Target, a bacterial GTPase (possibly just one domain of it): MSLRESLKTIIQSVDGSLAAIIMAYDGIPIDEVTVEQSEFDMQLLSVEYATVLKEIKRAVDVIKMGDLEEVSISTSRTCVVVRILNDDLFTALIMSRDGNIGKGRYLLKLKSFEMLRELS

Starting nanobody binder, numbered sequentially along the chain: QVQLQESGGGLVQAGGSLRLSCAVSGSSFNILNSDWYRQAPGKQRELVASLLFGGNTKYADSVKGRFTITRDNAKNTVYLQMNSLKPEDTAVYYCHAVVMLYDEGNRVKYYWGQGTQVTVSS

Predicted complex (target, then binder):
């Protein structure tokens, strides 16, 4: 299954999905699938959240209680679930407030190894 | 190590075309993302075009419809086709790549080329 097909499967399987993006911590997108013309600025979200995730990873590494695996960010309008792929890459699933975050978390975890392999 | 080498720049009259090439060389790598940036004198470097892993492209508004980014995977070469050039396109153009190094535990690294000058005369 191609990387794009994996991202599409996640979006199609999780109610409320707006985008699924694989990114580097510098905010550089590797690949992405979005639901048509979102009202949200995905480029701005990507850059700002990548910066936050880099700081979270730094703190987790300093604390030395294991590696960062997952972060979620919920606002009044969106839910974002981040699944770490490796030291340099992560996947973000962006959903509307009413999105099925539990299923999103599950599918990102389930698909993470396959997605990393497809990049290799 | 991975190296990026741009070529294809030069002087061209307004309305003309150029094709930039960025040869990516090295061992044991996979290109995850390819970009072209440009920097005019006295200005900050700006993103011109991106080619994502799955083939999606993104362009700066100022070049949409005129520039096309592509990649030849067999040659590990990224291209920027620049048509309908304007004097405002005058800049040093830089290739940038996001690369996975599978001999280094699949670490992701970023590489810049040295740049190639594009000058568009009136």
């Amino acid at each position: 299954m191609s990387l794009r097909e994996s991202l599409k499967t996640i979006i199609q399987s999780v109610d409320g999905s707006l985008a699924a993006i694989i990114m580097a911590y510098d905010g550089i997108p590797i690949d992405e699938v979005t639901v048509e013309q979102s009202e949200f600025d995905m480029q701005l979200l990507s850059v700002e959240y990548a910066t936050v995730l880099k700081e979270i990873k730094r703190a987790v590494d300093v604390i030395k209680m294991g590696d960062l695996e997952e972060v979620s960010i919920s606002t009044s309008r969106t839910c974002v679930v981040v699944r770490i792929l490796n030291d340099d890459l992560f996947t973000a699933l962006i959903m509307s407030r009413d999105g099925n975050i539990g299923k999103g978390r599950y599918l990102l975890k389930l698909k993470s190894f396959e997605m990393l392999r497809e990049l290799s | 190590q991975v190296q990026l080498q741009e070529s294809g720049g030069g002087l061209v009259q307004a309305g003309g075309s150029l094709r930039l090439s960025c040869a990516v060389s090295g061992s044991s790598f996979n290109i995850l993302n390819s970009d072209w940036y440009r920097q005019a004198p006295g200005k900050q470097r700006e993103l011109v075009a991106s080619l994502l892993f799955g083939g999606n492209t993104k362009y700066a508004d100022s070049v949409k419809g005129r520039f096309t980014i592509t990649r030849d995977n067999a040659k590990n070469t990224v291209y920027l086709q620049m048509n309908s050039l304007k004097p405002e396109d005058t800049a040093v153009y830089y290739c940038h790549a996001v690369v996975m190094l599978y001999d280094e535990g699949n670490r992701v690294k970023y590489y810049w080329g040295q740049g190639t000058q594009v000058t568009v005369s009136s």

All structures and binding effects described here come from computation rather than measurement.

## Design 1

Mutant p.Asn33Met/p.Tyr110His; target binding is predicted to be enhanced. In CDR1, Met33 trades the asparagine's hydrogen bond to the backbone of target Pro29 for nonpolar contact with target Ile28, which binder Val98 no longer reaches. In CDR3, His110 still lies against Ile28 and now hydrogen-bonds to target Asp26, which the tyrosine merely rested on. Either edit could contribute, and both are carried forward as the template for further designs.

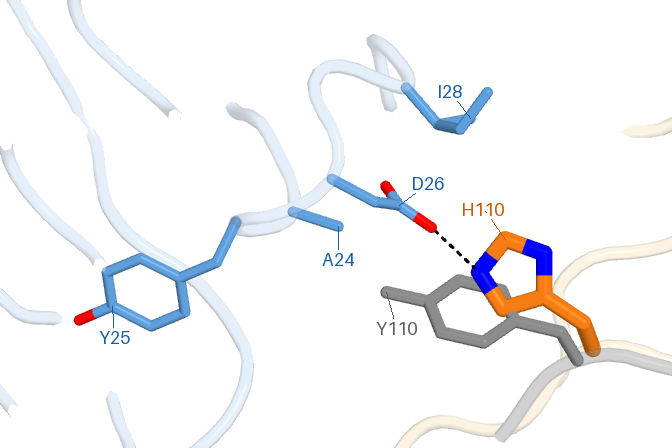
The binder edit p.Tyr110His near target Ala24, Tyr25, Asp26 and Ile28, with the old side chain gray, the new one orange and target residues blue. Only one of the repeated predictions is pictured each time, with dashes for its possible hydrogen bonds; the text counts only contacts that most of the models share.

## Design 2

The p.Leu52Gly/p.Tyr102Asp variant's affinity is estimated to be far lower than the template's. No reliable binding mode emerges. In the template, CDR2 Leu52 covers target Pro29, Ile30, Asp31 and Glu32, and CDR3 Tyr102 lies against the target's terminal Ser120. Glycine probably leaves a gap, while aspartate replaces a broad ring with a charge, but the two effects cannot be separated.

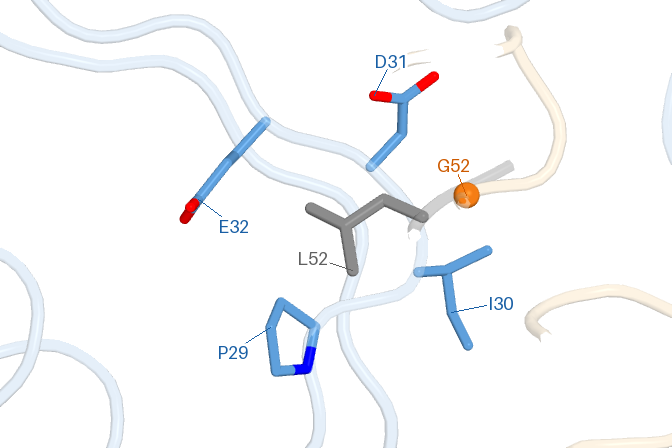
The binder edit p.Leu52Gly beside target Pro29, Ile30, Asp31 and Glu32.

## Design 3

Predicted outcome of p.Leu32Gly/p.Leu52Val: greatly destabilizes the complex. The binder's placement becomes uncertain. Its CDR1 Leu32 normally meets target Ile30 and Leu119, a hydrophobic patch formed by a strand and a helix. Removing that side chain while shortening binder Leu52 plausibly sacrifices too much buried nonpolar surface.

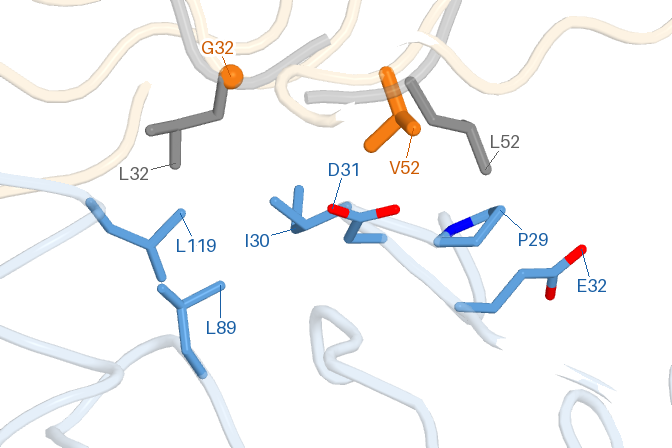
The edits p.Leu32Gly/p.Leu52Val, laid onto the template's pose, with target Pro29 to Glu32, Leu89 and Leu119.

## Design 4

Mutant p.Asn30Leu/p.Met33Trp; modelled target binding is sharply diminished. The resulting arrangement is too uncertain for contacts to be assigned. Leucine cannot make the side-chain hydrogen bond that binder Asn30, in CDR1, forms with the backbone of target Leu119. Tryptophan may also be too bulky for the place Met33 occupies against target Ile28.

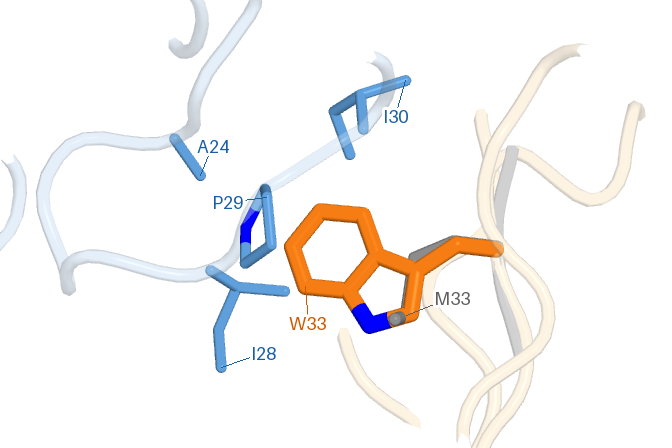
The binder edit p.Met33Trp, laid onto the template's pose, near target Ala24, Ile28, Pro29 and Ile30.

## Design 5

The p.Gly54Leu variant's estimated affinity falls well below the template's. CDR2 position 54 keeps its backbone hydrogen bond to target Asp31, and the leucine adds contacts with target Leu3, Arg4 and Asp31. Binder Asn56 loses its hydrogen bond to Arg4 and gains one to Asp31, binder Leu52 leaves target Glu32, and the backbone of binder Asn106 bonds to target Asn86. The added contacts bring no net benefit, perhaps because a large hydrophobic group between charged residues disturbs the neighboring interactions.

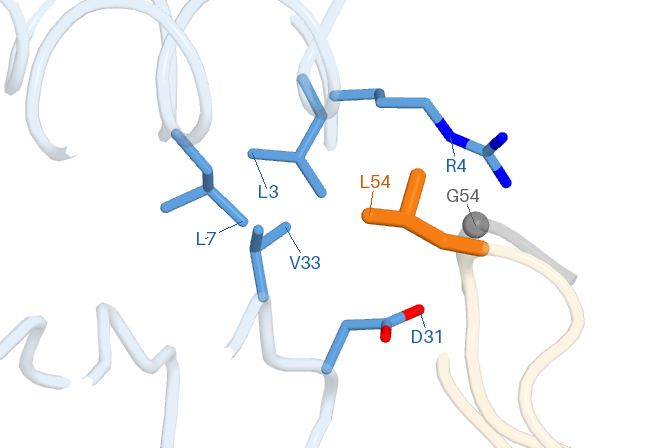
The binder edit p.Gly54Leu among target Leu3, Arg4, Leu7, Asp31 and Val33.

## Design 6

Computed outcome of p.Gly54Arg/p.Arg107Thr: strongly destabilizes the complex. No dependable docking geometry is found. The edits place a long, positive side chain at a position near target Arg4, and shorten CDR3 Arg107, which only grazes target Asp88 in this template. Crowding or repulsion at position 54 would fit design 5, although the threonine may share responsibility.

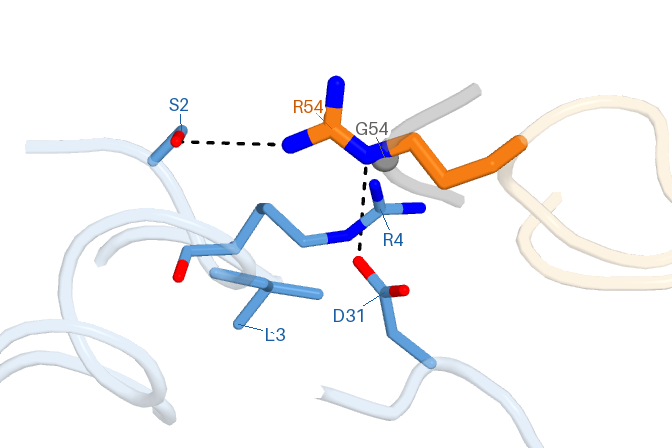
The binder edit p.Gly54Arg near target Ser2, Leu3, Arg4 and Asp31.

## Design 7

Mutant p.Tyr102Leu; target binding is expected to be enhanced. Leucine rests against target Ser120, as tyrosine does, and binder Asn30 gains a hydrogen bond to the Ser120 backbone. The smaller side chain may let the end of the target chain settle closer to CDR1. Leu102 joins Met33 and His110 in the template.

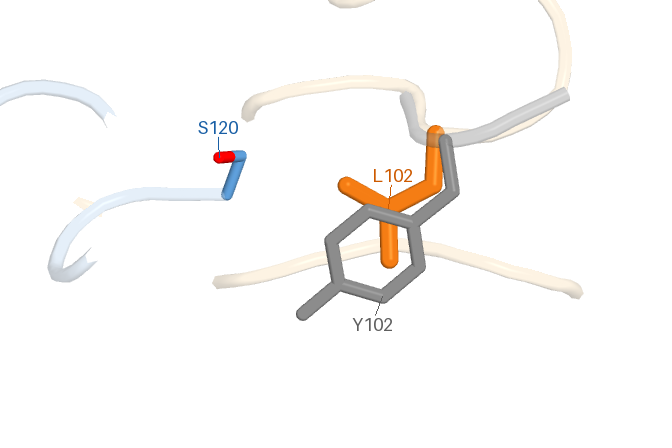
The binder edit p.Tyr102Leu next to target Ser120.

## Design 8

The p.Asn30Val/p.Met33Val variant's affinity is predicted to be much lower than the template's. Val30 touches target Ser120 but forfeits the hydrogen bonds to the Leu119 and Ser120 backbone, and Val33 contacts target Ile30 instead of Ile28. Binder Leu32 parts from target Leu119 and binder Leu52 from target Pro29, while binder Phe53 loses target Asp31 and gains Glu118. Two short, branched side chains apparently fail to hold CDR1 in place, with effects reaching CDR2.

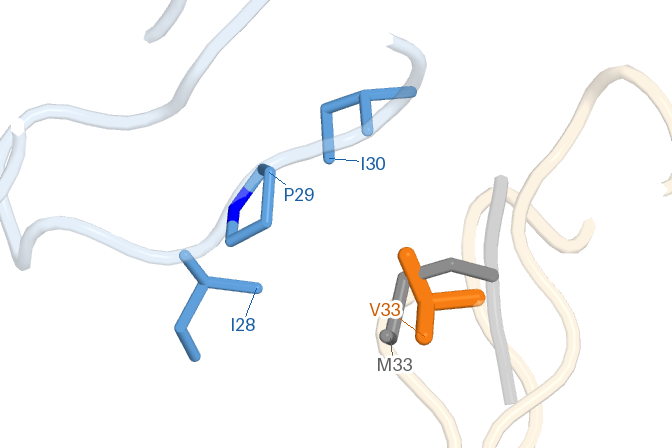
The binder edit p.Met33Val beside target Ile28, Pro29 and Ile30.

## Design 9

Modelled outcome of p.Leu102Val/p.Val108Leu: destabilizes the complex. Val102 is left with only marginal contact to target Ser120. Leu108, also in CDR3, retains the valine's backbone hydrogen bond to target Asp88 and its contacts with Asp88 and Leu89. However, the salt bridge that binder Arg107 makes with Asp88 in the current template disappears. Either loss could explain the decline.

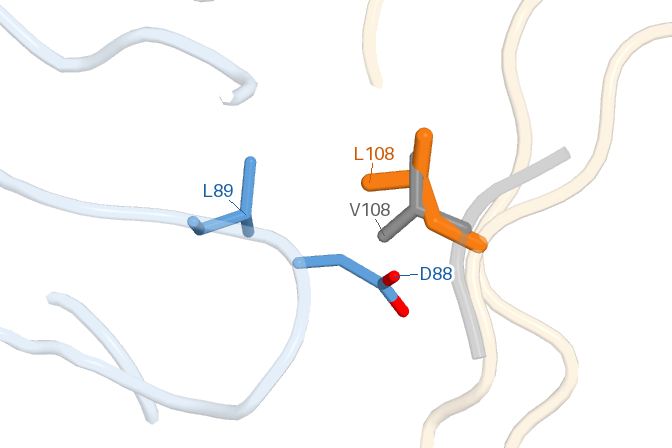
The binder edit p.Val108Leu against target Asp88 and Leu89.

## Design 10

Mutant p.Gly54Ser; predicted target binding is diminished. Serine preserves the backbone hydrogen bond to target Asp31, adds a side-chain bond to the same residue and touches target Arg4. These contacts do not explain the decline. One possibility is that this part of CDR2 prefers a backbone shape that glycine adopts more easily. The template keeps Gly54.

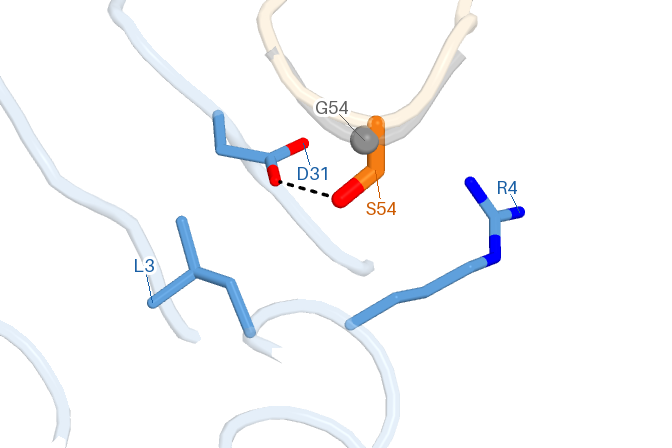
The binder edit p.Gly54Ser near target Leu3, Arg4 and Asp31.

## Design 11

The p.Arg107Asn/p.Val108Ala variant's affinity is estimated to be far below the template's. Its position on the target is unresolved. Neutral asparagine cannot replace the salt bridge from Arg107 to target Asp88, and alanine offers less surface than Val108 to Asp88 and Leu89. Together, the edits probably loosen the hold of CDR3 on this loop and the adjoining strand.

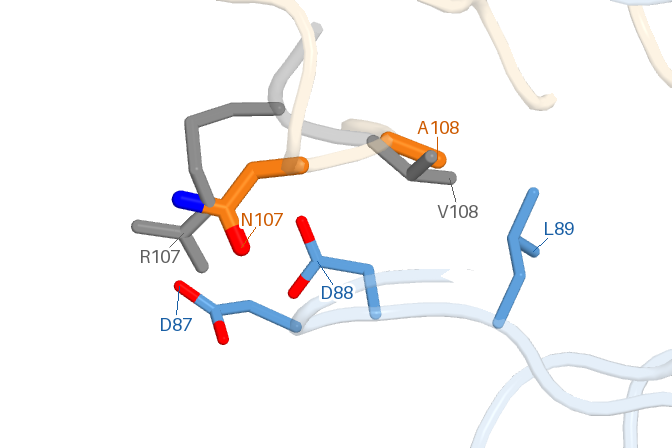
The edits p.Arg107Asn/p.Val108Ala, laid onto the template's pose, with target Asp87, Asp88 and Leu89.

## Design 12

Predicted outcome of p.Leu52Asn/p.Lys58Pro: severely destabilizes the complex. Asn52 hydrogen-bonds to the backbone of target Pro29 and Ile30 and touches Ile30, in place of the leucine's packing against Pro29, Asp31 and Glu32. Pro58 gives up the lysine's salt bridge to target Glu32 and makes no lasting contact. Elsewhere in CDR2, Phe53 and Gly54 lose target Asp31, Gly54 bonds to target Arg4 instead, and Asn56 releases the Glu32 backbone. The new polar bonds seem poor compensation for detaching from this acidic strand.

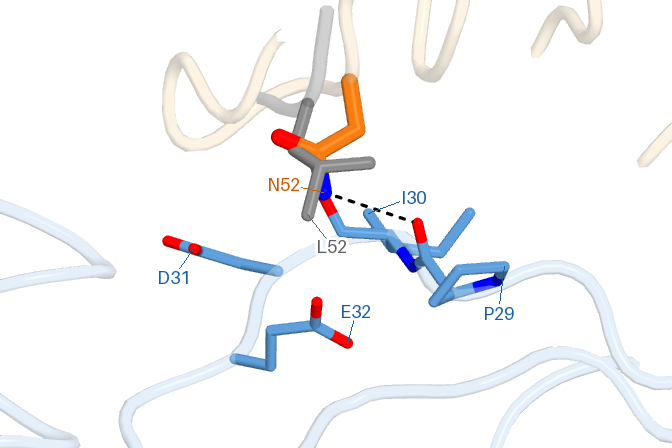
The binder edit p.Leu52Asn beside target Pro29, Ile30, Asp31 and Glu32.

## Design 13

Mutant p.His110Tyr; computed target binding is greatly diminished. The restored tyrosine loses the histidine's hydrogen bond to target Asp26 and only brushes target Ala24 and Ile28. Binder Phe53 also loses target Asp31, and binder Asn56 its bond to the target Glu32 backbone. This reversion isolates one edit from design 1 and shows that His110 matters in the current template, probably because its compact ring positions a hydrogen-bond donor well for the aspartate.

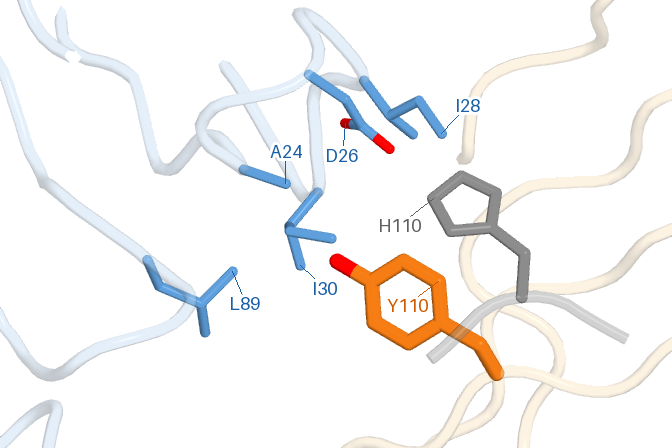
The binder edit p.His110Tyr among target Ala24, Asp26, Ile28, Ile30 and Leu89.

## Design 14

The p.Asn30Asp/p.Leu52Val variant is expected to have much lower affinity than the template. No credible complex is obtained. Aspartate resembles Asn30 in shape but lacks its donor group, so it would suit the backbone carbonyls of target Leu119 and Ser120 poorly. Valine has less reach than Leu52 toward target Pro29, Asp31 and Glu32. Neither edit is tested alone.

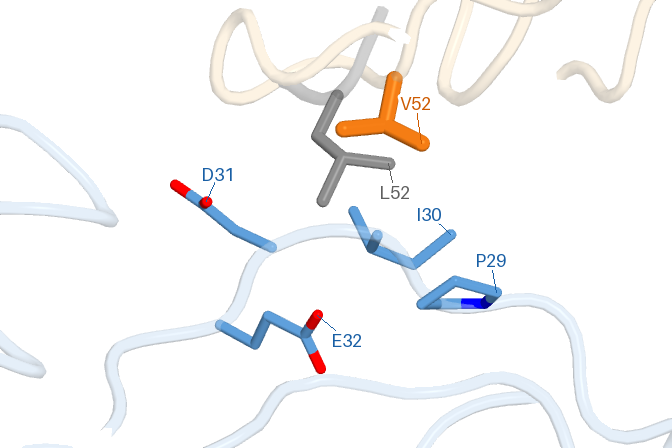
The binder edit p.Leu52Val near target Pro29, Ile30, Asp31 and Glu32.

## Design 15

Modelled outcome of p.Asn106Ser: leaves the stability of the complex about unchanged. Both side chains at this CDR3 position make only glancing contact with target Asn86, Asp88 and Ser120, which may explain the tolerance. Binder Asn30 loses its bond to the Ser120 backbone without evident cost, so that bond may not account for the gain in design 7. The template retains Asn106.

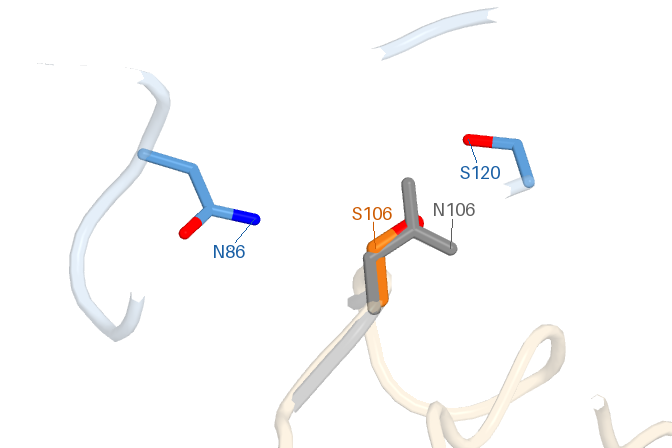
The binder edit p.Asn106Ser near target Asn86 and Ser120.

## Design 16

Mutant p.Leu32Asp/p.Gly54Asp; target binding is predicted to be heavily diminished. The binder finds no well-defined seat. One new carboxylate replaces the leucine facing hydrophobic target Ile30 and Leu119, and the other falls beside acidic target Asp31. Burial of charge and like-charge repulsion are both plausible causes.

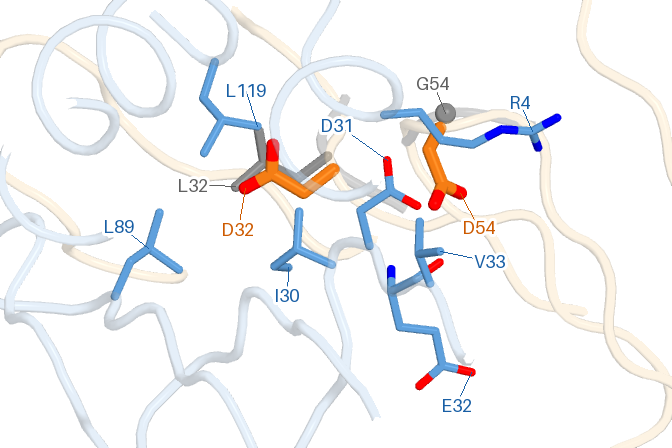
The edits p.Leu32Asp/p.Gly54Asp, laid onto the template's pose, with target Arg4, Ile30 to Val33, Leu89 and Leu119.

## Design 17

The p.Asn30Phe variant's computed affinity is far lower than the template's. This edit alone is enough to make the binding mode uncertain. Phenylalanine adds bulk and cannot reproduce the asparagine's hydrogen bonds to the backbone of target Leu119 and Ser120. Considered alongside the leucine, valine and aspartate variants, it suggests that this helix end needs a small, neutral donor.

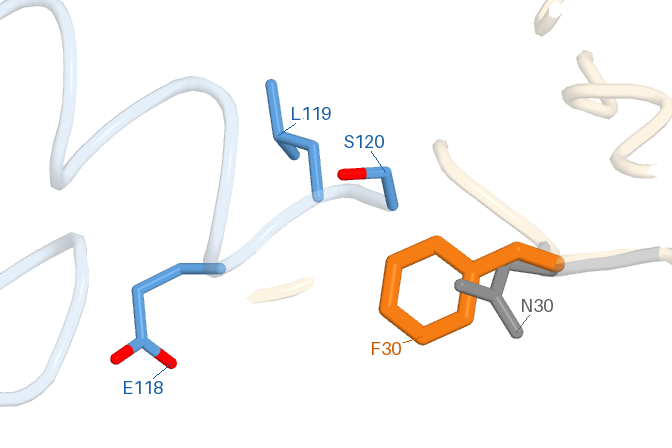
The binder edit p.Asn30Phe, laid onto the template's pose, near target Glu118, Leu119 and Ser120.

## Design 18

Predicted outcome of p.Met33Arg/p.Gly54Ser: stabilizes the complex. Arg33 keeps the methionine's contact with target Ile28, extends over Pro29 and hydrogen-bonds to the Pro29 backbone. Ser54 again touches target Arg4 and bonds to Asp31 through both backbone and side chain. Binder Val98 gains contact with target Ile30, while binder Leu52 loses Pro29. Because Ser54 alone sets back the same template in design 10, the gain appears to depend on Arg33, whose long stem and polar tip combine packing with hydrogen bonding. Whether Ser54 helps in its presence is unknown. Both edits are kept.

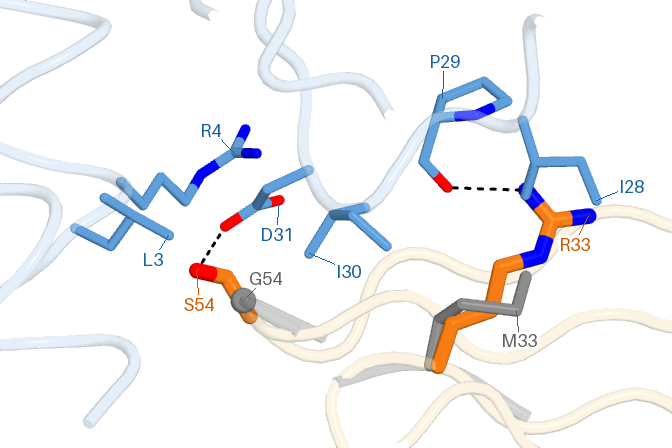
The edits p.Met33Arg/p.Gly54Ser with target Leu3, Arg4 and Ile28 to Asp31.

## Overall result

Design 18 is the best overall. It carries p.Asn33Arg/p.Gly54Ser/p.Tyr102Leu/p.Tyr110His relative to the starting nanobody and is predicted to bind far better, through a confidently modelled interface.

Final sequence: QVQLQESGGGLVQAGGSLRLSCAVSGSSFNILRSDWYRQAPGKQRELVASLLFSGNTKYADSVKGRFTITRDNAKNTVYLQMNSLKPEDTAVYYCHAVVMLLDEGNRVKHYWGQGTQVTVSS

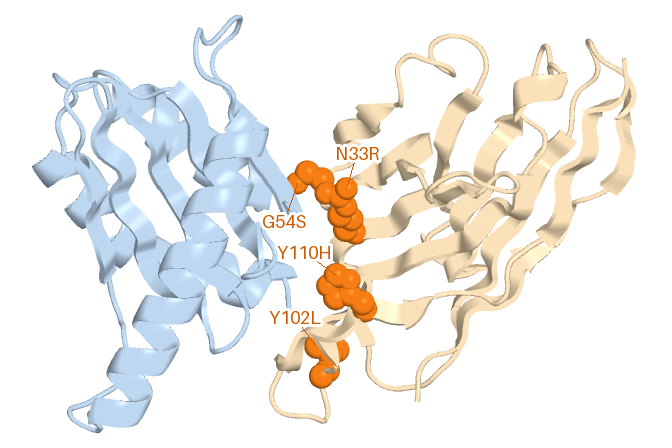
The whole final complex, with the target pale blue, the binder pale orange and side chains that differ from the start as orange spheres.

The predictions favor a binder with a hydrophobic center and well-placed polar groups around it. Binder Leu32 and Phe53 cover target Ile30 and Leu119, supported by Val98 and Met100, while Leu52 lies along the target strand from Ile30 to Glu32. Phe53 also pairs its backbone with that of Ile30. Shortening either leucine or making it polar fares badly, though always alongside a second edit.

At the target's C-terminal end, the models prefer asparagine at binder position 30, bonded to the Leu119 backbone, and leucine at 102, against Ser120. The target loop from Asp26 to Pro29 favors histidine at 110 and a long, flexible side chain at 33, with arginine in the best design. Binder Lys58 and Arg107 pair with target Glu32 and Asp88, Asn56 bonds to target Arg4 and Glu32, and Val108 meets target Asp88 and Leu89. These contacts appear worth keeping, whereas position 106 tolerates serine.

Binder position 54 is best kept small, as glycine or as serine accompanied by Arg33. The predictions argue against bulk or charge there, against losing the donor at position 30, and against tyrosine at 110.